Substitutions in a nanobody against an acylphosphatase

The target is an acylphosphatase from Methanocorpusculaceae: MEKTMEILFSGKVQKVGFRAYVRNAASSLGLCGEVENLADGRVRAVVTGDEAVIEKFISLTYNCPRAVIRKISAEDYVFTEFSNFIVKRE

The starting nanobody binder, numbered sequentially along its chain: QVQLVESGGGLVQAGGSLRLSCAASGYVSSILVRGWFRQAPGKEREGVAAMLLADGETLYADSVKGRFTISRDKGKNTVYLQMDSLKPEDTATYYCAALERIRKGIFEFQWGQGTQVTVSS

Modelled complex:
């Protein structure tokens, strides 16, 4: 069953191409949602899909070449339908 | 938390080979990804190779495809980086890294201390 997760990435994750990498990784797995930079330096993604596919998505973010992730948190979020995966602008 | 220890670095001439090892111990839950980053003096750390442990999928930086191979020993907590056809631009400190699930919904990156690889012309 599909669910929506809010995922927060901490570390060197802004200004390193990470949001584009996240969109590409999510899209490659057929996941929909959105990703944005937060004012506190974290990156936030809201992702809808199968829980196992969302975990693989999290694993793929490891490989962003210029990012240095320290921590990832993933929490249940209110179910949200998305038509694609977008990068939100500030 | 997982503890990672690299070994196998050294000095090698261009065209040569080295194999790096990364032993893991002390982890509290599952590890999702094992892999390697590198950092040359004056440059930013960059990803080199990764293995997604659930299905064994491997990912490589374009600069090392065809020359480097990540692998693991079944039944052991050791991941390897075989580096062939080495070039002077591969000179860097190599770090193993892991994405560890600390608990449900919480994942942390863990890093080794690094091993030096120097490729002379």
């Amino acid at each position: 069953m599909e669910k929506t997760m809010e995922i927060l990435f901490s570390g060197k994750v802004q200004k390193v191409g990470f949001r584009a990498y996240v969109r590409n990784a999510a899209s490659s797995l057929g996941l929909c949602g959105e990703v944005e930079n937060l004012a506190d330096g974290r990156v936030r993604a809201v992702v809808t899909g199968d829980e196992a596919v969302i975990e693989k998505f999290i694993s793929l973010t490891y490989n962003c070449p210029r990012a240095v992730i320290r921590k990832i948190s993933a929490e249940d979020y209110v179910f949200t339908e998305f038509s694609n995966f977008i990068v939100k602008r500030e | 938390q997982v503890q990672l220890v690299e070994s196998g670095g050294g000095l090698v001439q261009a065209g040569g080979s080295l194999r790096l090892s990364c032993a893991a111990s002390g982890y509290v839950s599952s590890i999702l990804v094992r892999g390697w980053f590198r950092q040359a003096p004056g440059k930013e750390r960059e990803g080199v190779a990764a293995m997604l442990l659930a299905d064994g999928e491997t990912l490589y930086a374009d600069s090392v495809k065809g020359r480097f191979t990540i692998s693991r020993d079944k039944g052991k907590n050791t991941v390897y980086l075989q580096m062939d056809s080495l070039k002077p631009e591969d000179t860097a400190t190599y770090y193993c890294a892991a994405l560890e699930r600390i608990r449900k919904g919480i994942f942390e990156f863990q890093w080794g201390q690094g091993t030096q690889v120097t490729v002379s012309s």

All structures and binding effects here are computed rather than measured.

Step 1. The binder's V33, in CDR1, packs against target S59 and Y62, and its D55, in CDR2, forms a salt bridge with target K56. What do V33I and D55Q together do to affinity?

Prediction: They lower it sharply, and no reliable pose emerges. Crowding by isoleucine or loss of the charge pair could be responsible.

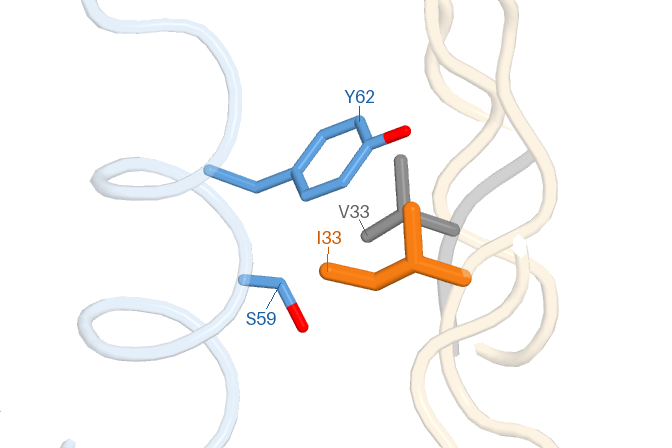
V33I beside target S59 and Y62, with the old side chain gray, the new one orange and target residues blue. Only one of the repeated predictions is pictured each time, with dashes for its possible hydrogen bonds; only those that persist from model to model count as bonds in the text.

Step 2. Does V33F alone, at that same contact with target S59 and Y62, help or hurt?

Prediction: It hurts badly. Phenylalanine keeps Y62 but leaves S59, and the binder loses hydrogen bonds from G35 to target Y62 and from G47 to target P65. The ring probably forces the surfaces apart.

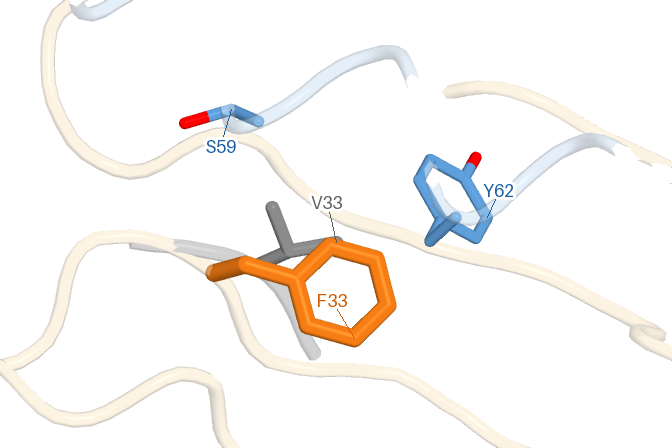
V33F with target S59 and Y62.

Step 3. Binder L59, in CDR2, touches target N63. Binder F107, in CDR3, packs against target I58 and I72 and pairs backbones with I72. Should L59V with F107G be a priority?

Prediction: No, binding falls steeply, with no dependable pose. Both substitutions remove hydrophobic bulk, and their effects cannot be separated.

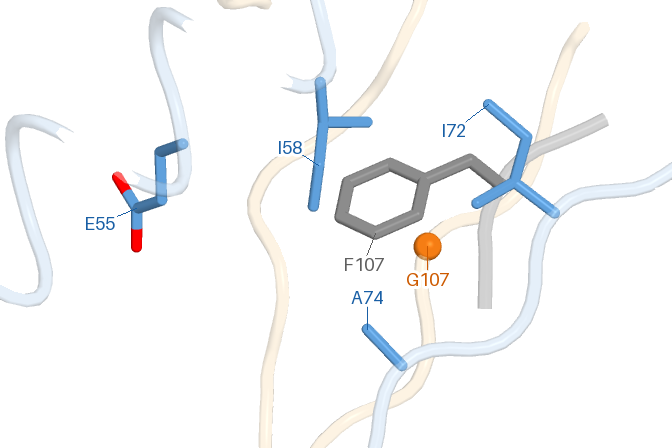
F107G with target E55, I58, I72 and A74.

Step 4. Binder I106, in CDR3, rests on target K71 and S73. What does I106V do to affinity?

Prediction: It stays about the same. Valine only grazes K71 and I72, suggesting that the lost packing contributes little.

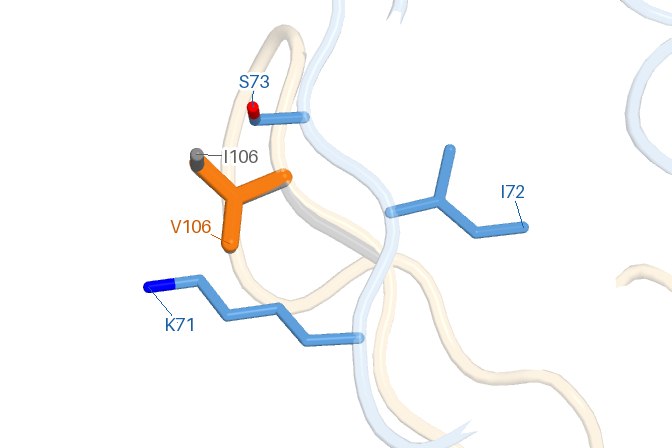
I106V with target K71, I72 and S73.

Step 5. Binder L32, in CDR1, lies against target E55. Does L32F help or hurt?

Prediction: It hurts greatly. Phenylalanine keeps E55 and also reaches S59, so the contacts do not explain the drop.

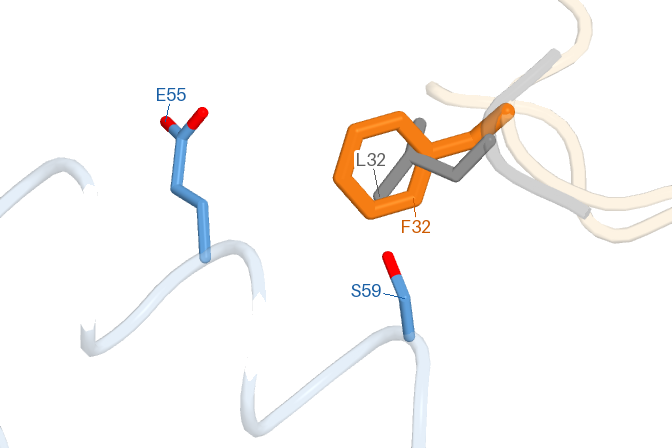
L32F with target E55 and S59.

Step 6. Is F107L worth prioritizing, at the binder position that covers target I58 and I72?

Prediction: No, binding is much weaker. Leucine holds I72 but misses I58, and hydrogen bonds to target Y62 and P65 disappear elsewhere. The larger ring seems to brace the wider interface.

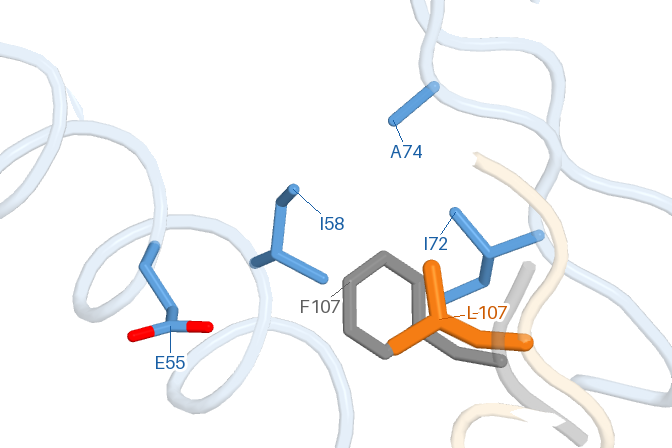
F107L with target E55, I58, I72 and A74.

Step 7. Binder L99, in CDR3, packs against target Y62 and I72. How does L99Q affect affinity?

Prediction: It lowers it sharply. Glutamine trades that packing for a hydrogen bond to target S59, and binder L32 leaves target E55. A polar amide probably suits this hydrophobic patch poorly.

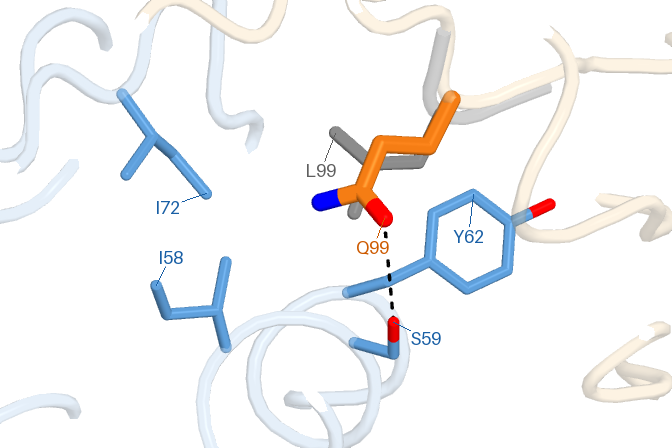
L99Q with target I58, S59, Y62 and I72.

Step 8. Binder G35, in CDR1, hydrogen-bonds through its backbone to target Y62. Does G35S help or hurt?

Prediction: It hurts. Serine touches Y62 without that bond, while binder A97 loses Y62 and binder L99 loses target I72. Even a small side chain appears to obstruct the tyrosine.

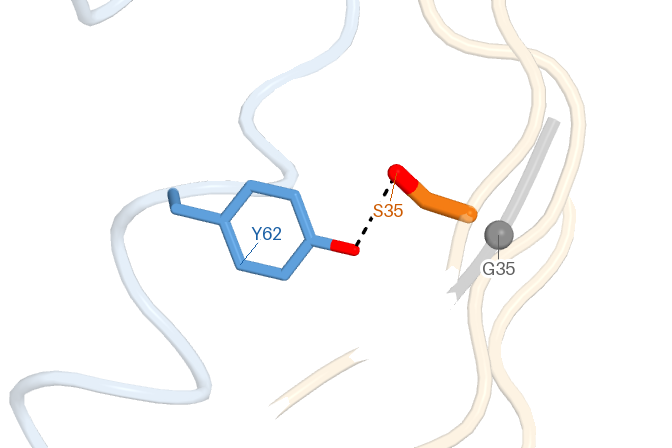
G35S with target Y62.

Step 9. Binder A50, in CDR2, also touches target Y62. Should A50L be a priority?

Prediction: No, binding drops steeply. Leucine meets target N63 instead, and the hydrogen bonds from binder G35 and G47 vanish. There is probably too little room for it.

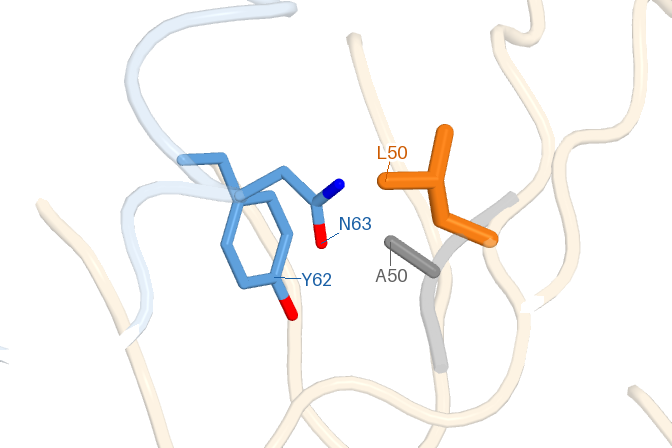
A50L with target Y62 and N63.

Step 10. Binder A50 sits against target Y62, and binder E57, in CDR2, forms a salt bridge with target K56. What do A50G and E57Q do to affinity?

Prediction: They raise it, giving a new best design so far that carries both forward. Glycine just brushes Y62 and N63, glutamine hydrogen-bonds to K56, and binder A97 loses its hydrogen bond to Y62. Extra room near the tyrosine may help, but neither substitution can be credited alone.

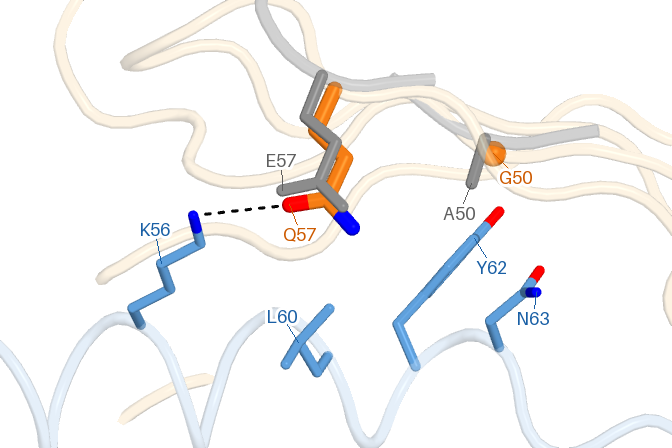
A50G and E57Q with target K56, L60, Y62 and N63.

Step 11. Binder G35 hydrogen-bonds to target Y62, and binder E108, in CDR3, lies against target K71. Does G35I with E108F help or hurt?

Prediction: It hurts. Phenylalanine keeps K71, isoleucine touches Y62 without the hydrogen bond, and binder L99 again loses target I72. The resemblance to G35S suggests crowding, though E108F may contribute.

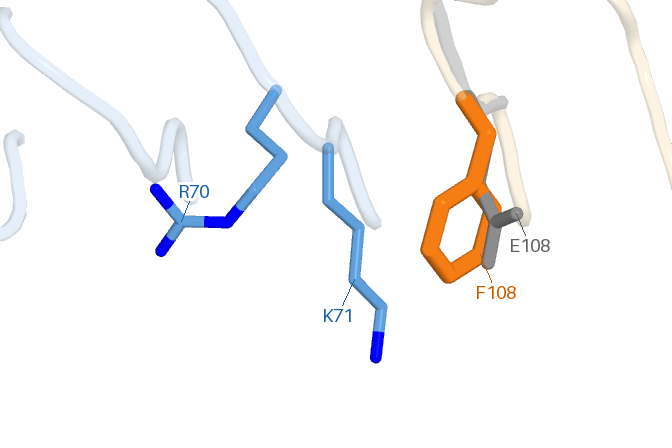
E108F with target R70 and K71.

Step 12. Binder F109, in CDR3, packs against target Y62, I69 and R70 and pairs backbones with R70. Does F109M deserve priority?

Prediction: Yes, binding rises, and M109 joins the best design so far. The contacts are unchanged and so leave the gain unexplained, though flexible methionine may fit more comfortably.

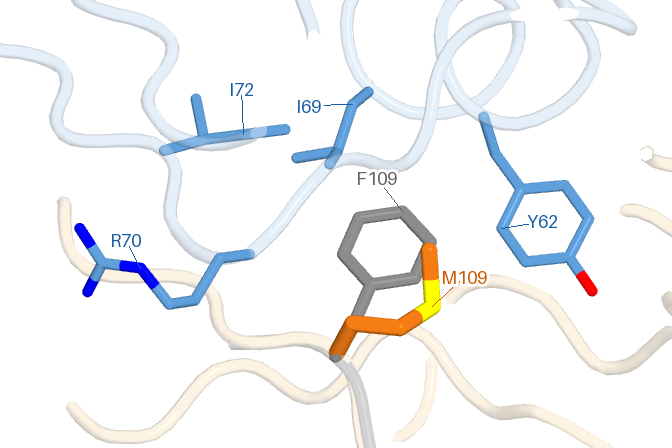
F109M with target Y62, I69, R70 and I72.

Step 13. Binder F107 still covers target I58 and I72. What does F107L do to affinity in this updated design?

Prediction: It lowers it. Leucine again keeps I72 and loses I58, supporting the idea that this site needs the ring's reach.

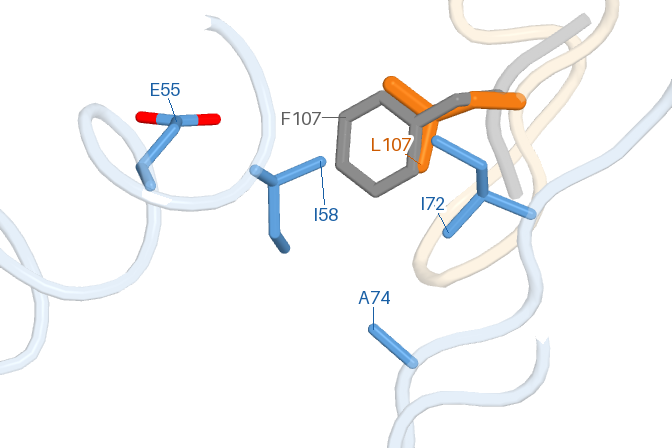
F107L with target E55, I58, I72 and A74.

Step 14. Binder R34, in CDR1, makes only glancing contact with target Y62. Does R34M help or hurt?

Prediction: It helps, and M34 is kept in the best design so far. Methionine scarcely touches Y62 either, but binder A97 regains its backbone hydrogen bond to that tyrosine. The benefit may be indirect, through the binder's own packing.

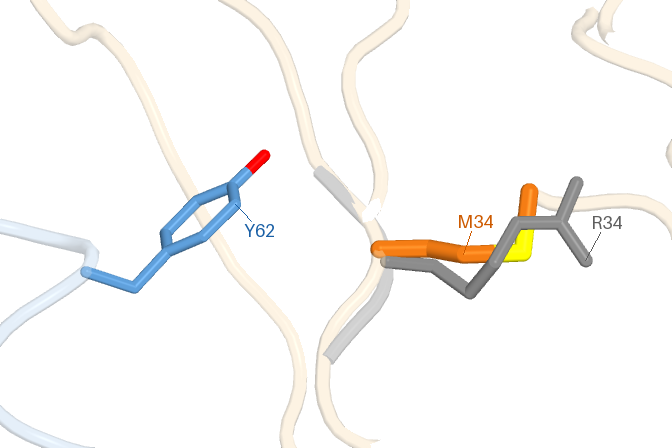
R34M with target Y62.

Step 15. Binder G105, in CDR3, pairs backbones with target A74. Should G105W be prioritized?

Prediction: There is no particular reason to, as binding is about the same, and glycine stays. Tryptophan keeps the pairing and spreads over target M5, E51, I54, E55, I58 and A74, while binder K104 gains a salt bridge with E51. Binder I106, however, leaves target K71 and S73. Gains and losses may cancel.

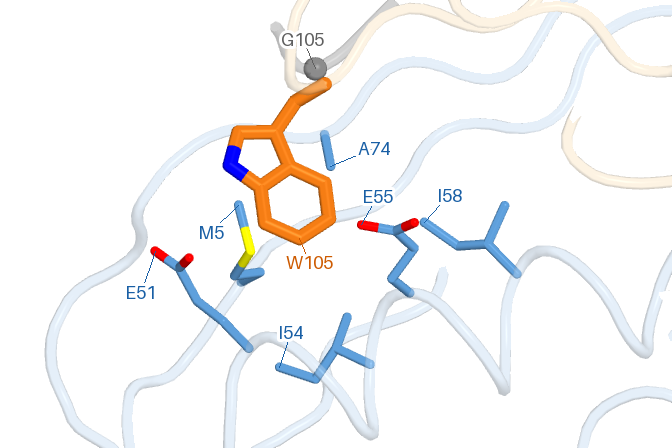
G105W with target M5, E51, I54, E55, I58 and A74.

Step 16. Binder Q57 hydrogen-bonds to target K56. What does Q57D do to affinity?

Prediction: It leaves it essentially unchanged, and glutamine stays. Aspartate forms a salt bridge with K56, but with binder D55 already pairing with that lysine, more negative charge may add little.

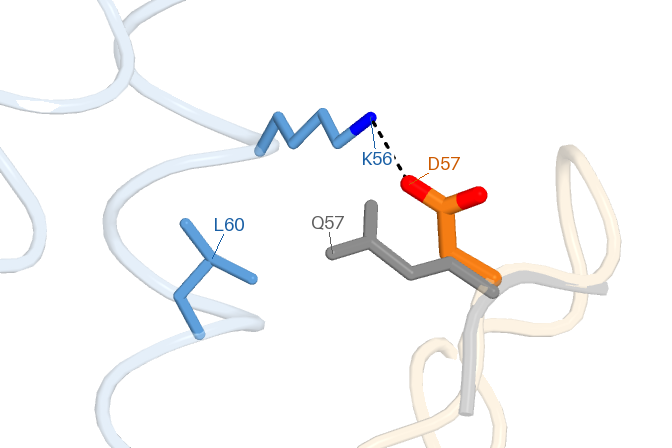
Q57D with target K56 and L60.

Step 17. Binder V33 touches target S59 and Y62, and binder L52, in CDR2, packs along target K56, S59 and L60. Does V33A with L52R help or hurt?

Prediction: It hurts badly. Alanine keeps only Y62. Arginine retains leucine's contacts and hydrogen-bonds to S59, but binder Q57 loses its bond to K56 and binder L59 leaves target L60. Positive charge beside K56, a gap left by valine, or both could be responsible.

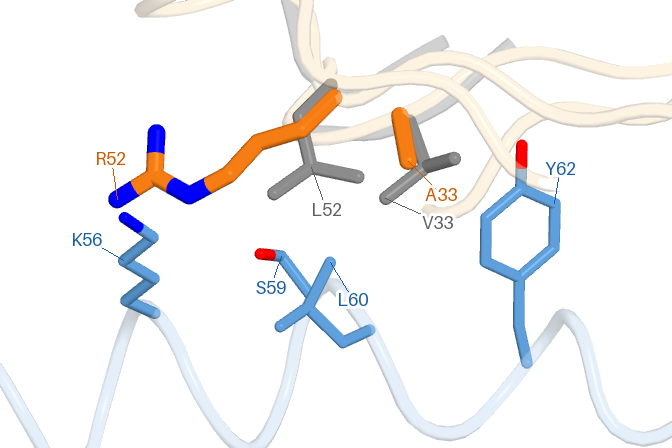
L52R and V33A with target K56, S59, L60 and Y62.

The best design overall comes from step 14 and carries R34M, A50G, E57Q and F109M. It has a confidently modelled interface and is predicted to bind far better than the start.

Its sequence is: QVQLVESGGGLVQAGGSLRLSCAASGYVSSILVMGWFRQAPGKEREGVAGMLLADGQTLYADSVKGRFTISRDKGKNTVYLQMDSLKPEDTATYYCAALERIRKGIFEMQWGQGTQVTVSS

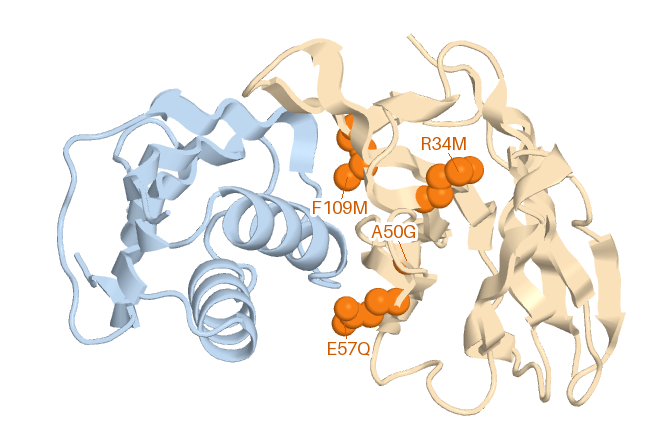
The final complex, with the target pale blue, the binder pale orange and side chains that differ from the start as orange spheres.

The predictions favor a binder that surrounds target Y62 without crowding it. That means glycine at binder position 35, a very small residue at 50, valine at 33, and hydrophobic F37, L99 and M109, with methionine preferred to arginine at 34. Along the target's strand, they favor keeping the backbone pairing of binder G105, F107 and M109 with A74, I72 and R70, and an aromatic ring at 107 that reaches target I58.

On the target's helix, the favored design sets binder L52 against K56, S59 and L60, and pairs binder D55 with target K56 and binder R101 with target E55, though these contacts were not tested singly. Binder position 57 accepts glutamine or aspartate, and 105 and 106 tolerate the size changes tried. The predictions argue against extra bulk at binder positions 32, 33, 35 and 50, a polar residue at 99, and a smaller side chain at 107.